Mutating a minibinder against a YbgC/FadM family acyl-CoA thioesterase

Target, the thioesterase: MAYHATYLRWAERARTESLRDMGLPHSLMMERHDSILVVRRIEVEYWRPARLDDALVVETRVIAVKGVTLVLDQRMVQGAVTLAALRVELACVDRHGLRPKRIPEPWRSALSGAPGSTEKGE

Starting binder: NEPRFDLEIEIDDDGEIKEFEFENVSSSELKRILEILERAVENGARYKLVIEPDKDSYFYPLNFAL

Computed backbone of the complex, before any changes:
Amino acid sequence: MAYHATYLRWAERARTESLRDMGLPHSLMMERHDSILVVRRIEVEYWRPARLDDALVVETRVIAVKGVTLVLDQRMVQGAVTLAALRVELACVDRHGLRPKRIPEPWRSALSGAPGSTEKGE
Amino acid sequence: NEPRFDLEIEIDDDGEIKEFEFENVSSSELKRILEILERAVENGARYKLVIEPDKDSYFYPLNFAL
């Protein structure tokens, strides 16, 4: 089974849930600002295999909010052990024309001040 | 219409570094590559992988194809 592919999918869900937890879901950005966040680059390092049957947690932190760009760190963790680390660069684009645009408020301010978040994997 | 990716891979096997680059990789090919890398980690290696959507694709690689 391809655990690492599953972990990438859980990382995406964690990013989506982080926005929802802030009260600023991605769907609202699409509806009110015709904007979406797309992944431009993922850098991932895998250090250790996961233990079977133990819960895996995805931790997500905002590293930077830079005009059109959002940079996140995410970590795959079991207990006190970090299994993998990701750096994800996202860009805000117009939903219809897919051209870069500035991350709209209130997302920009909220992301700039966001605490870390966690999401449990399956 | 399928997303395509450019990949850079660094595998560290007990201090011996190997680097690979793949262009225009499909989602299914990426999943296969991840399976190979996973086995490397199970055998004690570590890896770093950089994934970028190809120039003509705005796709993010990660929701569904894996």

Every structure and every effect on binding described here is a computer prediction, at best a reasonable guess, and none was measured.

Variant 1. Y47F/Y60P/L62N ranked lower than the starting design, which remained the current lead. On the binder's third strand, F47 still paired with the backbone of target Y46, but without a hydroxyl it lost the hydrogen bond to target H4. In the binder's C-terminal loop, P60 only grazed target V38, where tyrosine had packed, and N62 made only glancing contacts. The binder's helix also let go of target A2, so the cost could have come from several places.

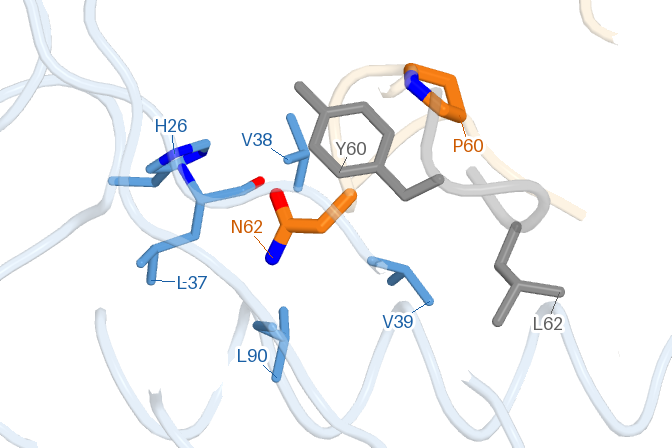
L62N and Y60P near target H26, L37, V38 and V39, with the old binder overlaid on the new pose; old side chains are gray, new ones orange and target residues blue. Here and below, any dashes link polar atoms that lie close in one sampled model; some don't hold up in repeat predictions, and the text doesn't count them.

Variant 2. R46V/L49K/E52Y ranked far lower, and no reliable binding pose emerged. All three mutations lay on the third strand. Binder R46 had hardly touched the target, but L49 had packed against target V44 and E52 had formed a salt bridge with target R41. Putting a charge at a nonpolar contact and removing one from an ion pair were both plausible causes.

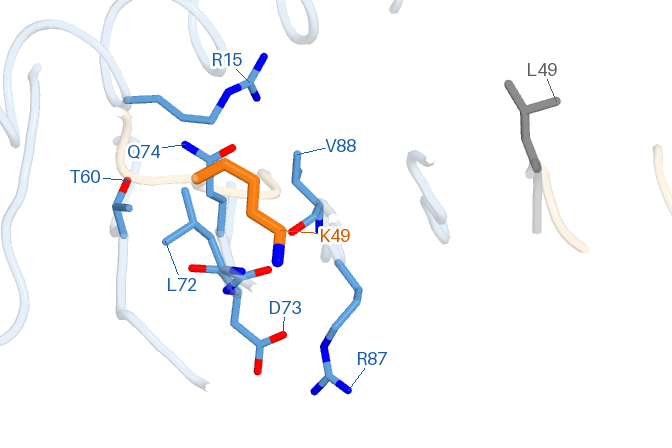
L49K, with the variant overlaid on the earlier pose, near target R15, L72, Q74 and R87.

Variant 3. K31M/L49H/E52W also fell far down the ranking, with no dependable placement on the target. Binder K31, on the helix, had only brushed target A5. The stronger suspects were again on the strand, where histidine brought a polar ring to the contact with target V44 and tryptophan could not balance the charge of target R41.

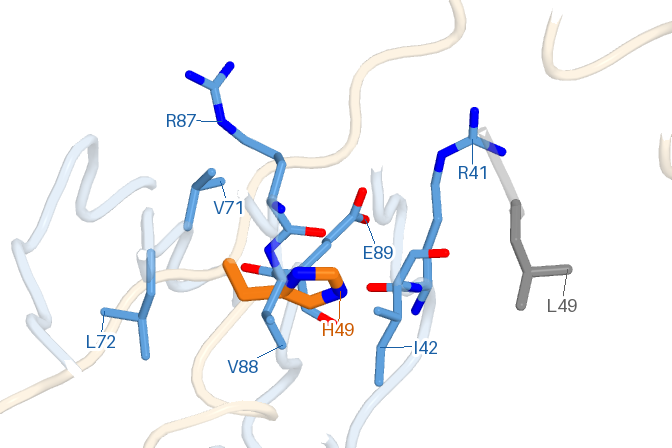
L49H, with the variant overlaid on the earlier pose, near target R41, I42, L72 and V88.

Variant 4. E42D/L49I/I51V ranked far below the current lead and could not be placed with confidence. Binder E42 had no stable contact, while L49 and I51 had made backbone hydrogen bonds to target V44 and I42, respectively. Isoleucine and valine normally suit strands and can make the same backbone bonds, so the contacts did not explain the result.

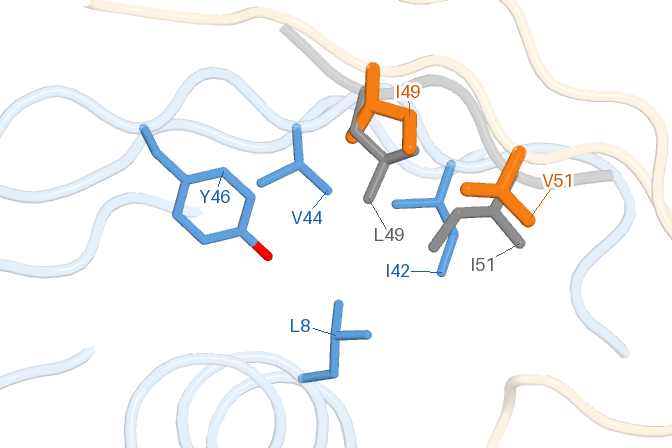
L49I and I51V beside target L8, I42, V44 and Y46.

Variant 5. V50W/P61W/N63R ranked much lower, leaving the pose uncertain. Binder V50 had rested against target R41 and E43, and in the loop P61 had packed on target V39 and N63 on target E12. Although arginine might have complemented that glutamate, two tryptophans in place of compact residues may have been too bulky.

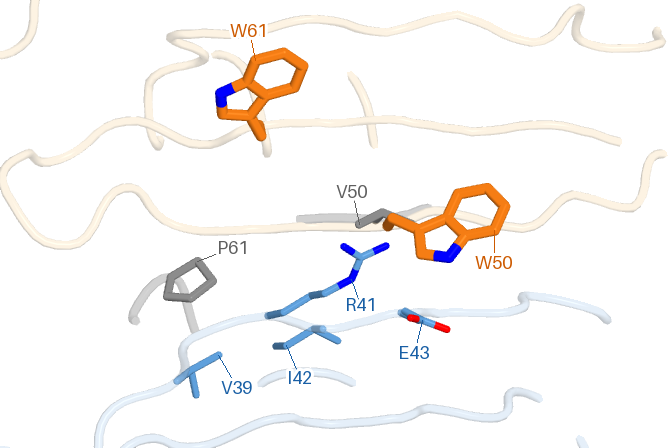
V50W and P61W with target V39, R41, I42 and E43.

Variant 6. E35R/E38D/K48M ranked far lower. On the binder's helix, R35 lost the contact with target A2. The shorter D38 also left A2, kept packing on target Y3 and H4, and moved its hydrogen bond from the backbone of Y3 to that of H4. On the strand, M48 only skimmed target E45, where lysine had packed. An uncharged methionine probably suited that acidic patch poorly, though its effect was not separated from the helix changes.

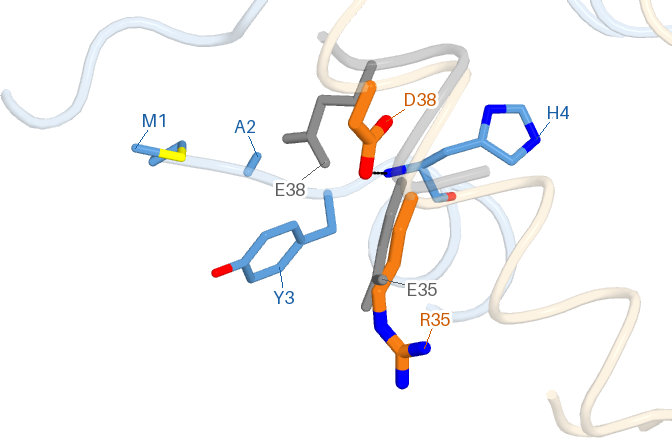
E38D and E35R beside target M1, A2, Y3 and H4.

Variant 7. With Y47W/I51M/L66R the design ranked much lower and had no trustworthy pose. Tryptophan removed the hydroxyl suited to bonding with target H4, and methionine replaced a strand-favoring residue opposite target I42. At the binder's C-terminus, arginine put a charge where leucine had packed on the nonpolar target A5 and L8. Any of these could have contributed.

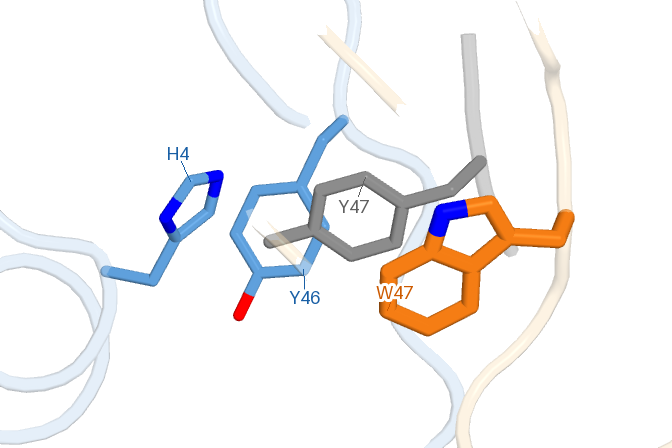
Y47W with target H4 and Y46.

Variant 8. R46T/P61L/L62N ranked higher and became the current lead. Binder T46 packed on target W47, which arginine had barely reached. L61 kept the contact with target V39, extended to I42 and, through its backbone, hydrogen-bonded to R15. Binder N62 packed on target V38 and bonded to the backbone of target L37 and V39, where leucine had made only faint contacts elsewhere. Binder K48 also gained a salt bridge with target E45, and binder F59 settled on target I36 and V38, although a few other contacts lapsed. L62N had been part of the lower-ranked variant 1, so its value may have depended on its neighbors, perhaps on freeing the loop from proline 61.

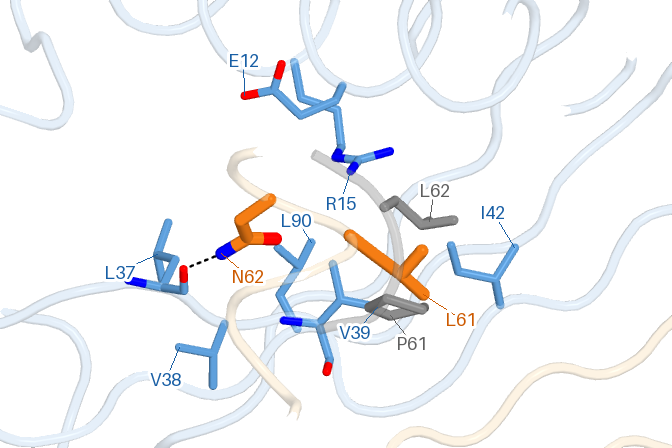
L62N and P61L among target R15, L37, V38, V39 and I42, with the old binder overlaid on the new pose.

Variant 9. L37F/E38I/E52N ranked far beneath the new lead, and its position on the target was unresolved. On the helix, binder L37 had been marginal, but E38 had hydrogen-bonded to the backbone of target H4, which an isoleucine side chain cannot do. The neutral N52 also gave up the salt bridge to target R41, a loss shared with variants 2 and 3.

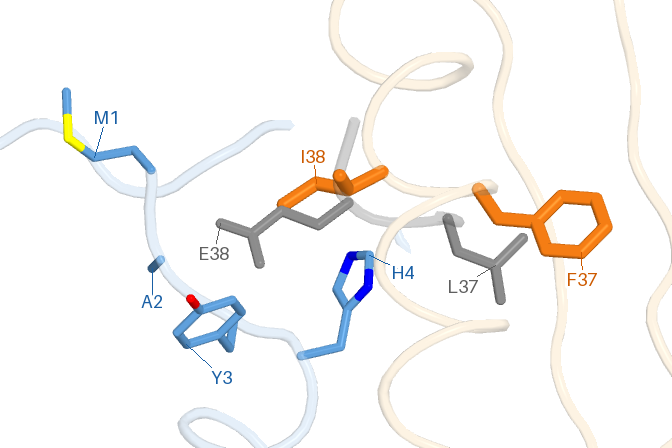
E38I and L37F near target A2, Y3 and H4.

Variant 10. L34D/V41L/L49Y dropped far lower in rank, without a convincing pose. On the binder's helix, L34 had packed on target H4, and V41 had nestled against target Y46, R48 and P49. Aspartate removed a hydrophobic side chain, while leucine at 41 and tyrosine at 49 added bulk that may have prevented helix and strand from seating together.

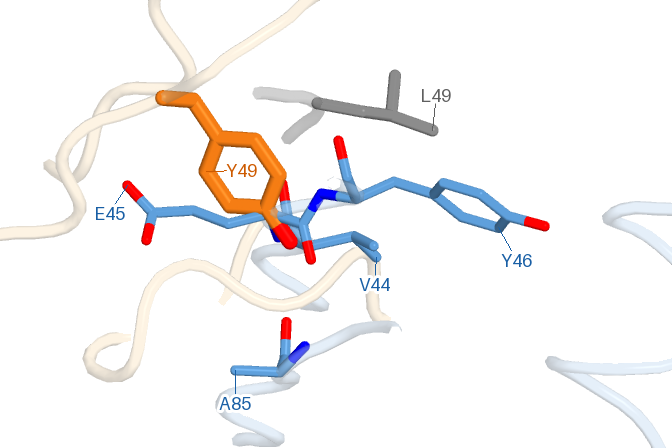
L49Y, with the variant overlaid on the earlier pose, beside target V44, E45 and Y46.

Variant 11. E38F/E52D/N62F ranked far lower and yielded no credible complex. The phenylalanines could not supply the side-chain hydrogen bonds that binder E38 and N62 had made to the target's backbone. Aspartate kept the charge at 52 but shortened its reach toward target R41. With two other polar contacts removed, this variant could not show whether length alone mattered.

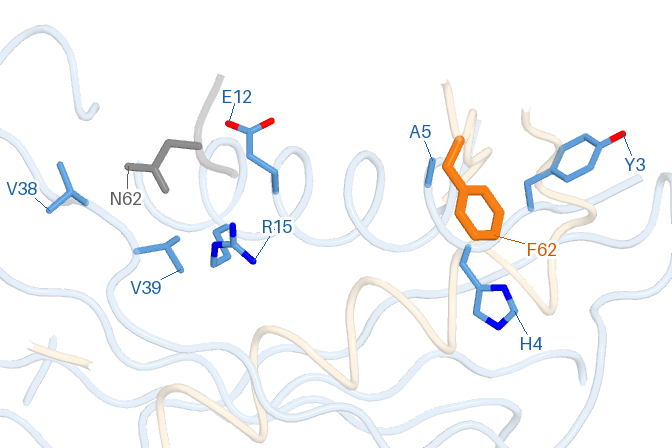
N62F, with the variant overlaid on the earlier pose, near target E12, R15, V38 and V39.

Variant 12. E8R/L49I/Y58N ranked lower than the current lead. Binder R8, on the first strand, brought a positive charge close to target R41, where glutamate had made no lasting contact. In the loop, N58 gave up the tyrosine's packing on target V38 and R40, and the salt bridge from binder K48 also disappeared. I49 kept its backbone pairing with target V44 and packed against it, so charge repulsion and the missing ring were the likelier causes.

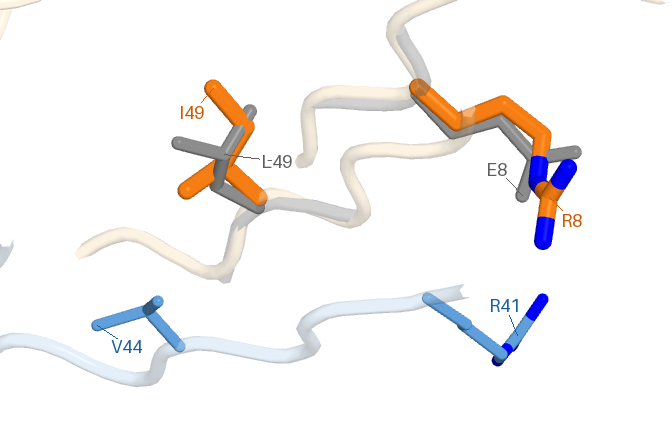
L49I and E8R with target R41 and V44.

Variant 13. L34R/L37R/T46V ranked much lower. Binder R34 lost the leucine's contacts with target H4, while R37 gained a hydrogen bond to H4 and packed on target Y46. Binder V46 kept the contact with target W47 and added E45. These gains came as binder V41 slipped off target Y46 and R48, suggesting that two arginines had disturbed how the helix sat. New contacts did not guarantee a higher rank.

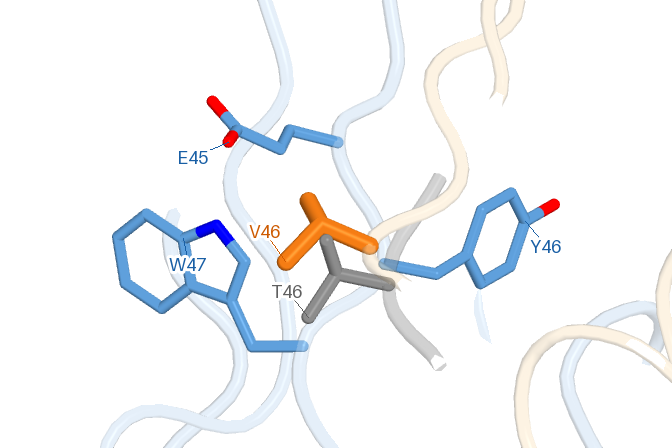
T46V beside target E45, Y46 and W47.

Variant 14. T46E/K48R/F59Y ranked about level with the current lead and was not carried forward. Binder E46 stayed on target W47 and added a salt bridge with target R48. The arginine at binder 48 moved its salt bridge from target E45 to E43 but came near the like-charged target R41. Binder Y59 kept target I36 and lost V38 and L98. Gains and losses may have canceled.

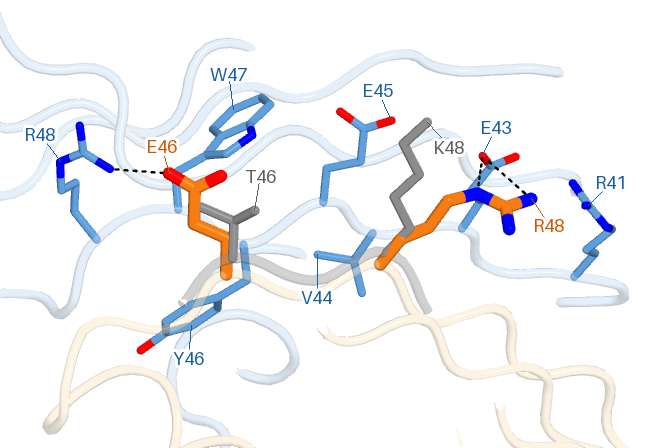
K48R and T46E with target R41, E43, E45, W47 and R48.

Variant 15. E42I/A45V/V50Q ranked far lower, and no pose could be trusted. Binder E42 had packed on target P49, and A45, in the loop before the third strand, had just touched target W47. Glutamine at 50 replaced a nonpolar residue lying across target R41 and E43. Losing valine's preference for strands may have hurt, as might crowding at the turn.

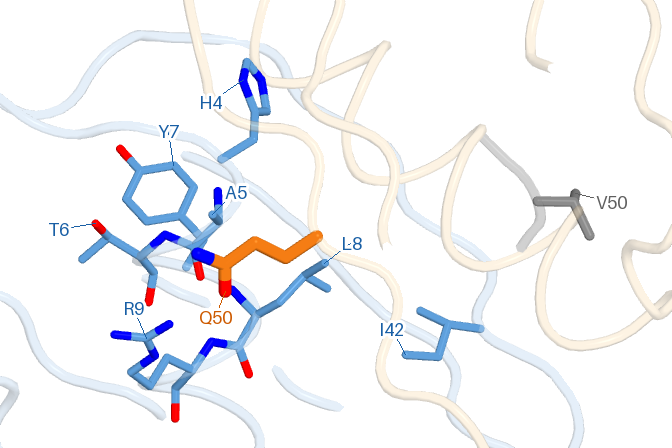
V50Q, with the variant overlaid on the earlier pose, near target Y7, L8, R9 and I42.

Variant 16. K48H/V50I/Y60P ranked higher and took over as the current lead. Binder H48 exchanged the salt bridge with target E45 for a hydrogen bond to E43 and packed on both glutamates. I50 covered target R41 and E43 as valine had, keeping the branched shape that strands favor. P60 only brushed target L37 and V38, but the tyrosine had no stable contact by then, which may be why a mutation from variant 1 was now tolerated. The pose shifted: the binder's helix moved off target Y3 and H4, and binder L34, L49 and I51 gained packing on target Y7, V44 and L8, respectively. No single mutation could be credited.

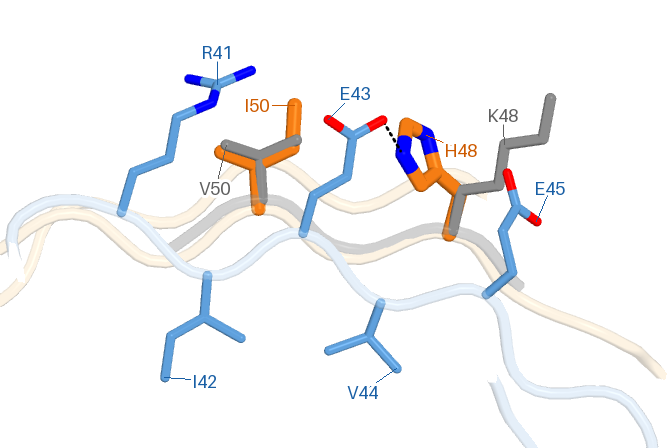
K48H and V50I along target R41 through E45.

Variant 17. E38R/E52A/Y58L ranked far below that lead. Binder R38 gained a contact with target H4, but A52 lost the salt bridge and scarcely reached target R41. L58 made no lasting contact, whereas tyrosine had packed on target I36, V38 and L98. Binder L34 and Y47 also lost their hold on target Y7. Together with variant 12, this suggested that position 58 needed an aromatic ring's breadth as well as hydrophobicity.

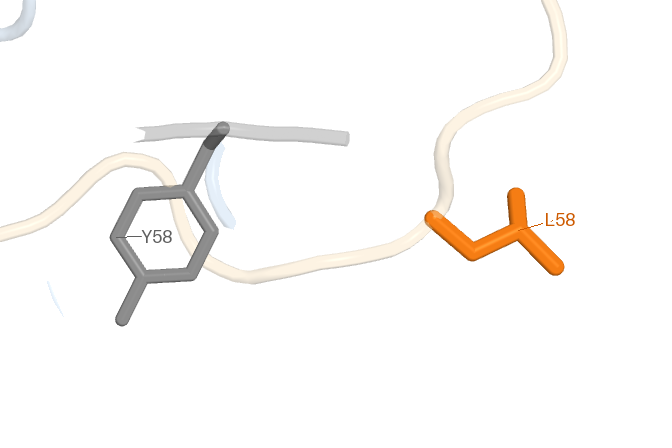
Y58L, with the old binder overlaid on the new pose and no target residue near enough to draw.

Variant 18. I17T/L30F/A65G left the ranking essentially unchanged, and the current lead was kept. Binder positions 17 and 65 had no stable target contact before or after. On the helix, F30 reached target L8, which leucine had not. That gain may have been offset as binder L34 left target Y7 and the loop lost hydrogen bonds to target V39 and E12.

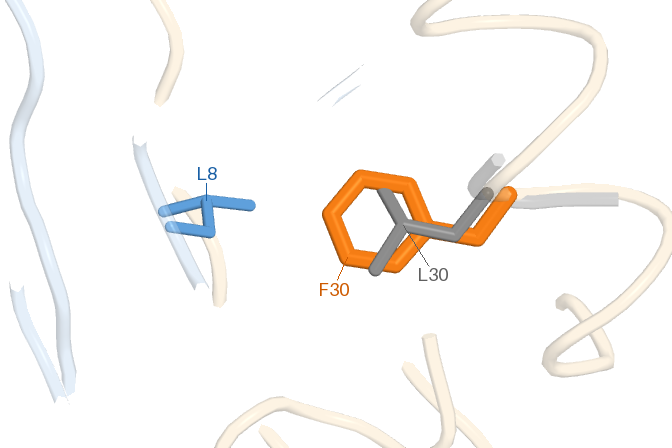
L30F beside target L8.

Variant 19. L49Q/I51R/F64M ranked far lower, with no reliable pose. Binder L49 had packed on target V44, I51 on target L8, and F64 on both L8 and target I42. Placing a polar and a charged side chain against this nonpolar surface, while removing the aromatic ring, probably undid the hydrophobic center of the interface.

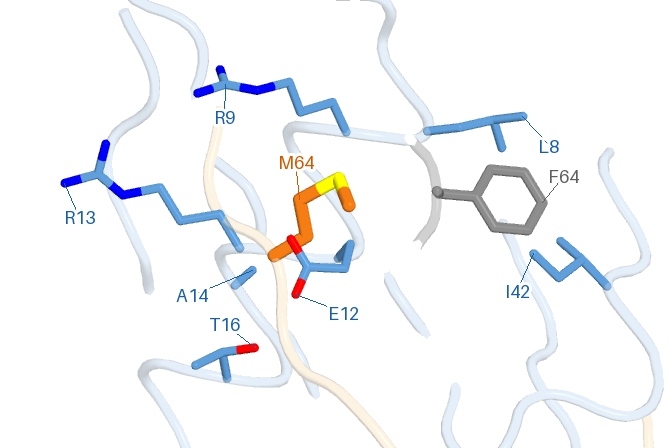
F64M, with the variant overlaid on the earlier pose, near target L8, E12, T16 and I42.

The best design overall was variant 16, which combined R46T/P61L/L62N with K48H/V50I/Y60P. It ranked far higher than the starting binder, and its interface was predicted with confidence.

Final binder: NEPRFDLEIEIDDDGEIKEFEFENVSSSELKRILEILERAVENGATYHLIIEPDKDSYFPLNNFAL

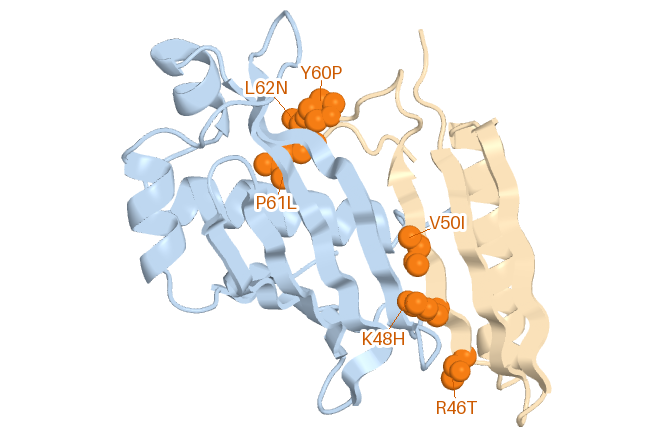
The whole final complex, with the target pale blue, the binder pale orange and the side chains that differ from the start as orange spheres.

The predictions favored a binder that extended the target's sheet, with binder Y47, L49 and I51 pairing with the backbone of target Y46, V44 and I42. Along this strand they favored tyrosine at 47, whose hydroxyl could reach target Y7, and aliphatic residues at 49 and 51. Facing the target's charged side chains, they favored a hydrogen-bond donor such as histidine at 48 for E43, valine or isoleucine at 50, and glutamate at 52 for R41. Threonine at binder 46 suited target W47.

On either side of the strand, the favored contacts were mostly hydrophobic. Binder L34, F64 and L66 gathered around target L8, and the compact binder V41 fitted against target Y46 and P49. In the loop, the aromatic Y58 covered target I36, V38 and L98, while binder F59 and L61 paired with the backbone of target V39 and L37. Binder N62 ended up against target E12.

The predictions argued against polar or charged residues at binder 34, 49 and 51, tryptophan along the pairing strand, extra positive charge near target R41, and losing either the glutamate at 52 or the ring at 58. Because every variant carried several mutations, these preferences are inferences about predicted binding.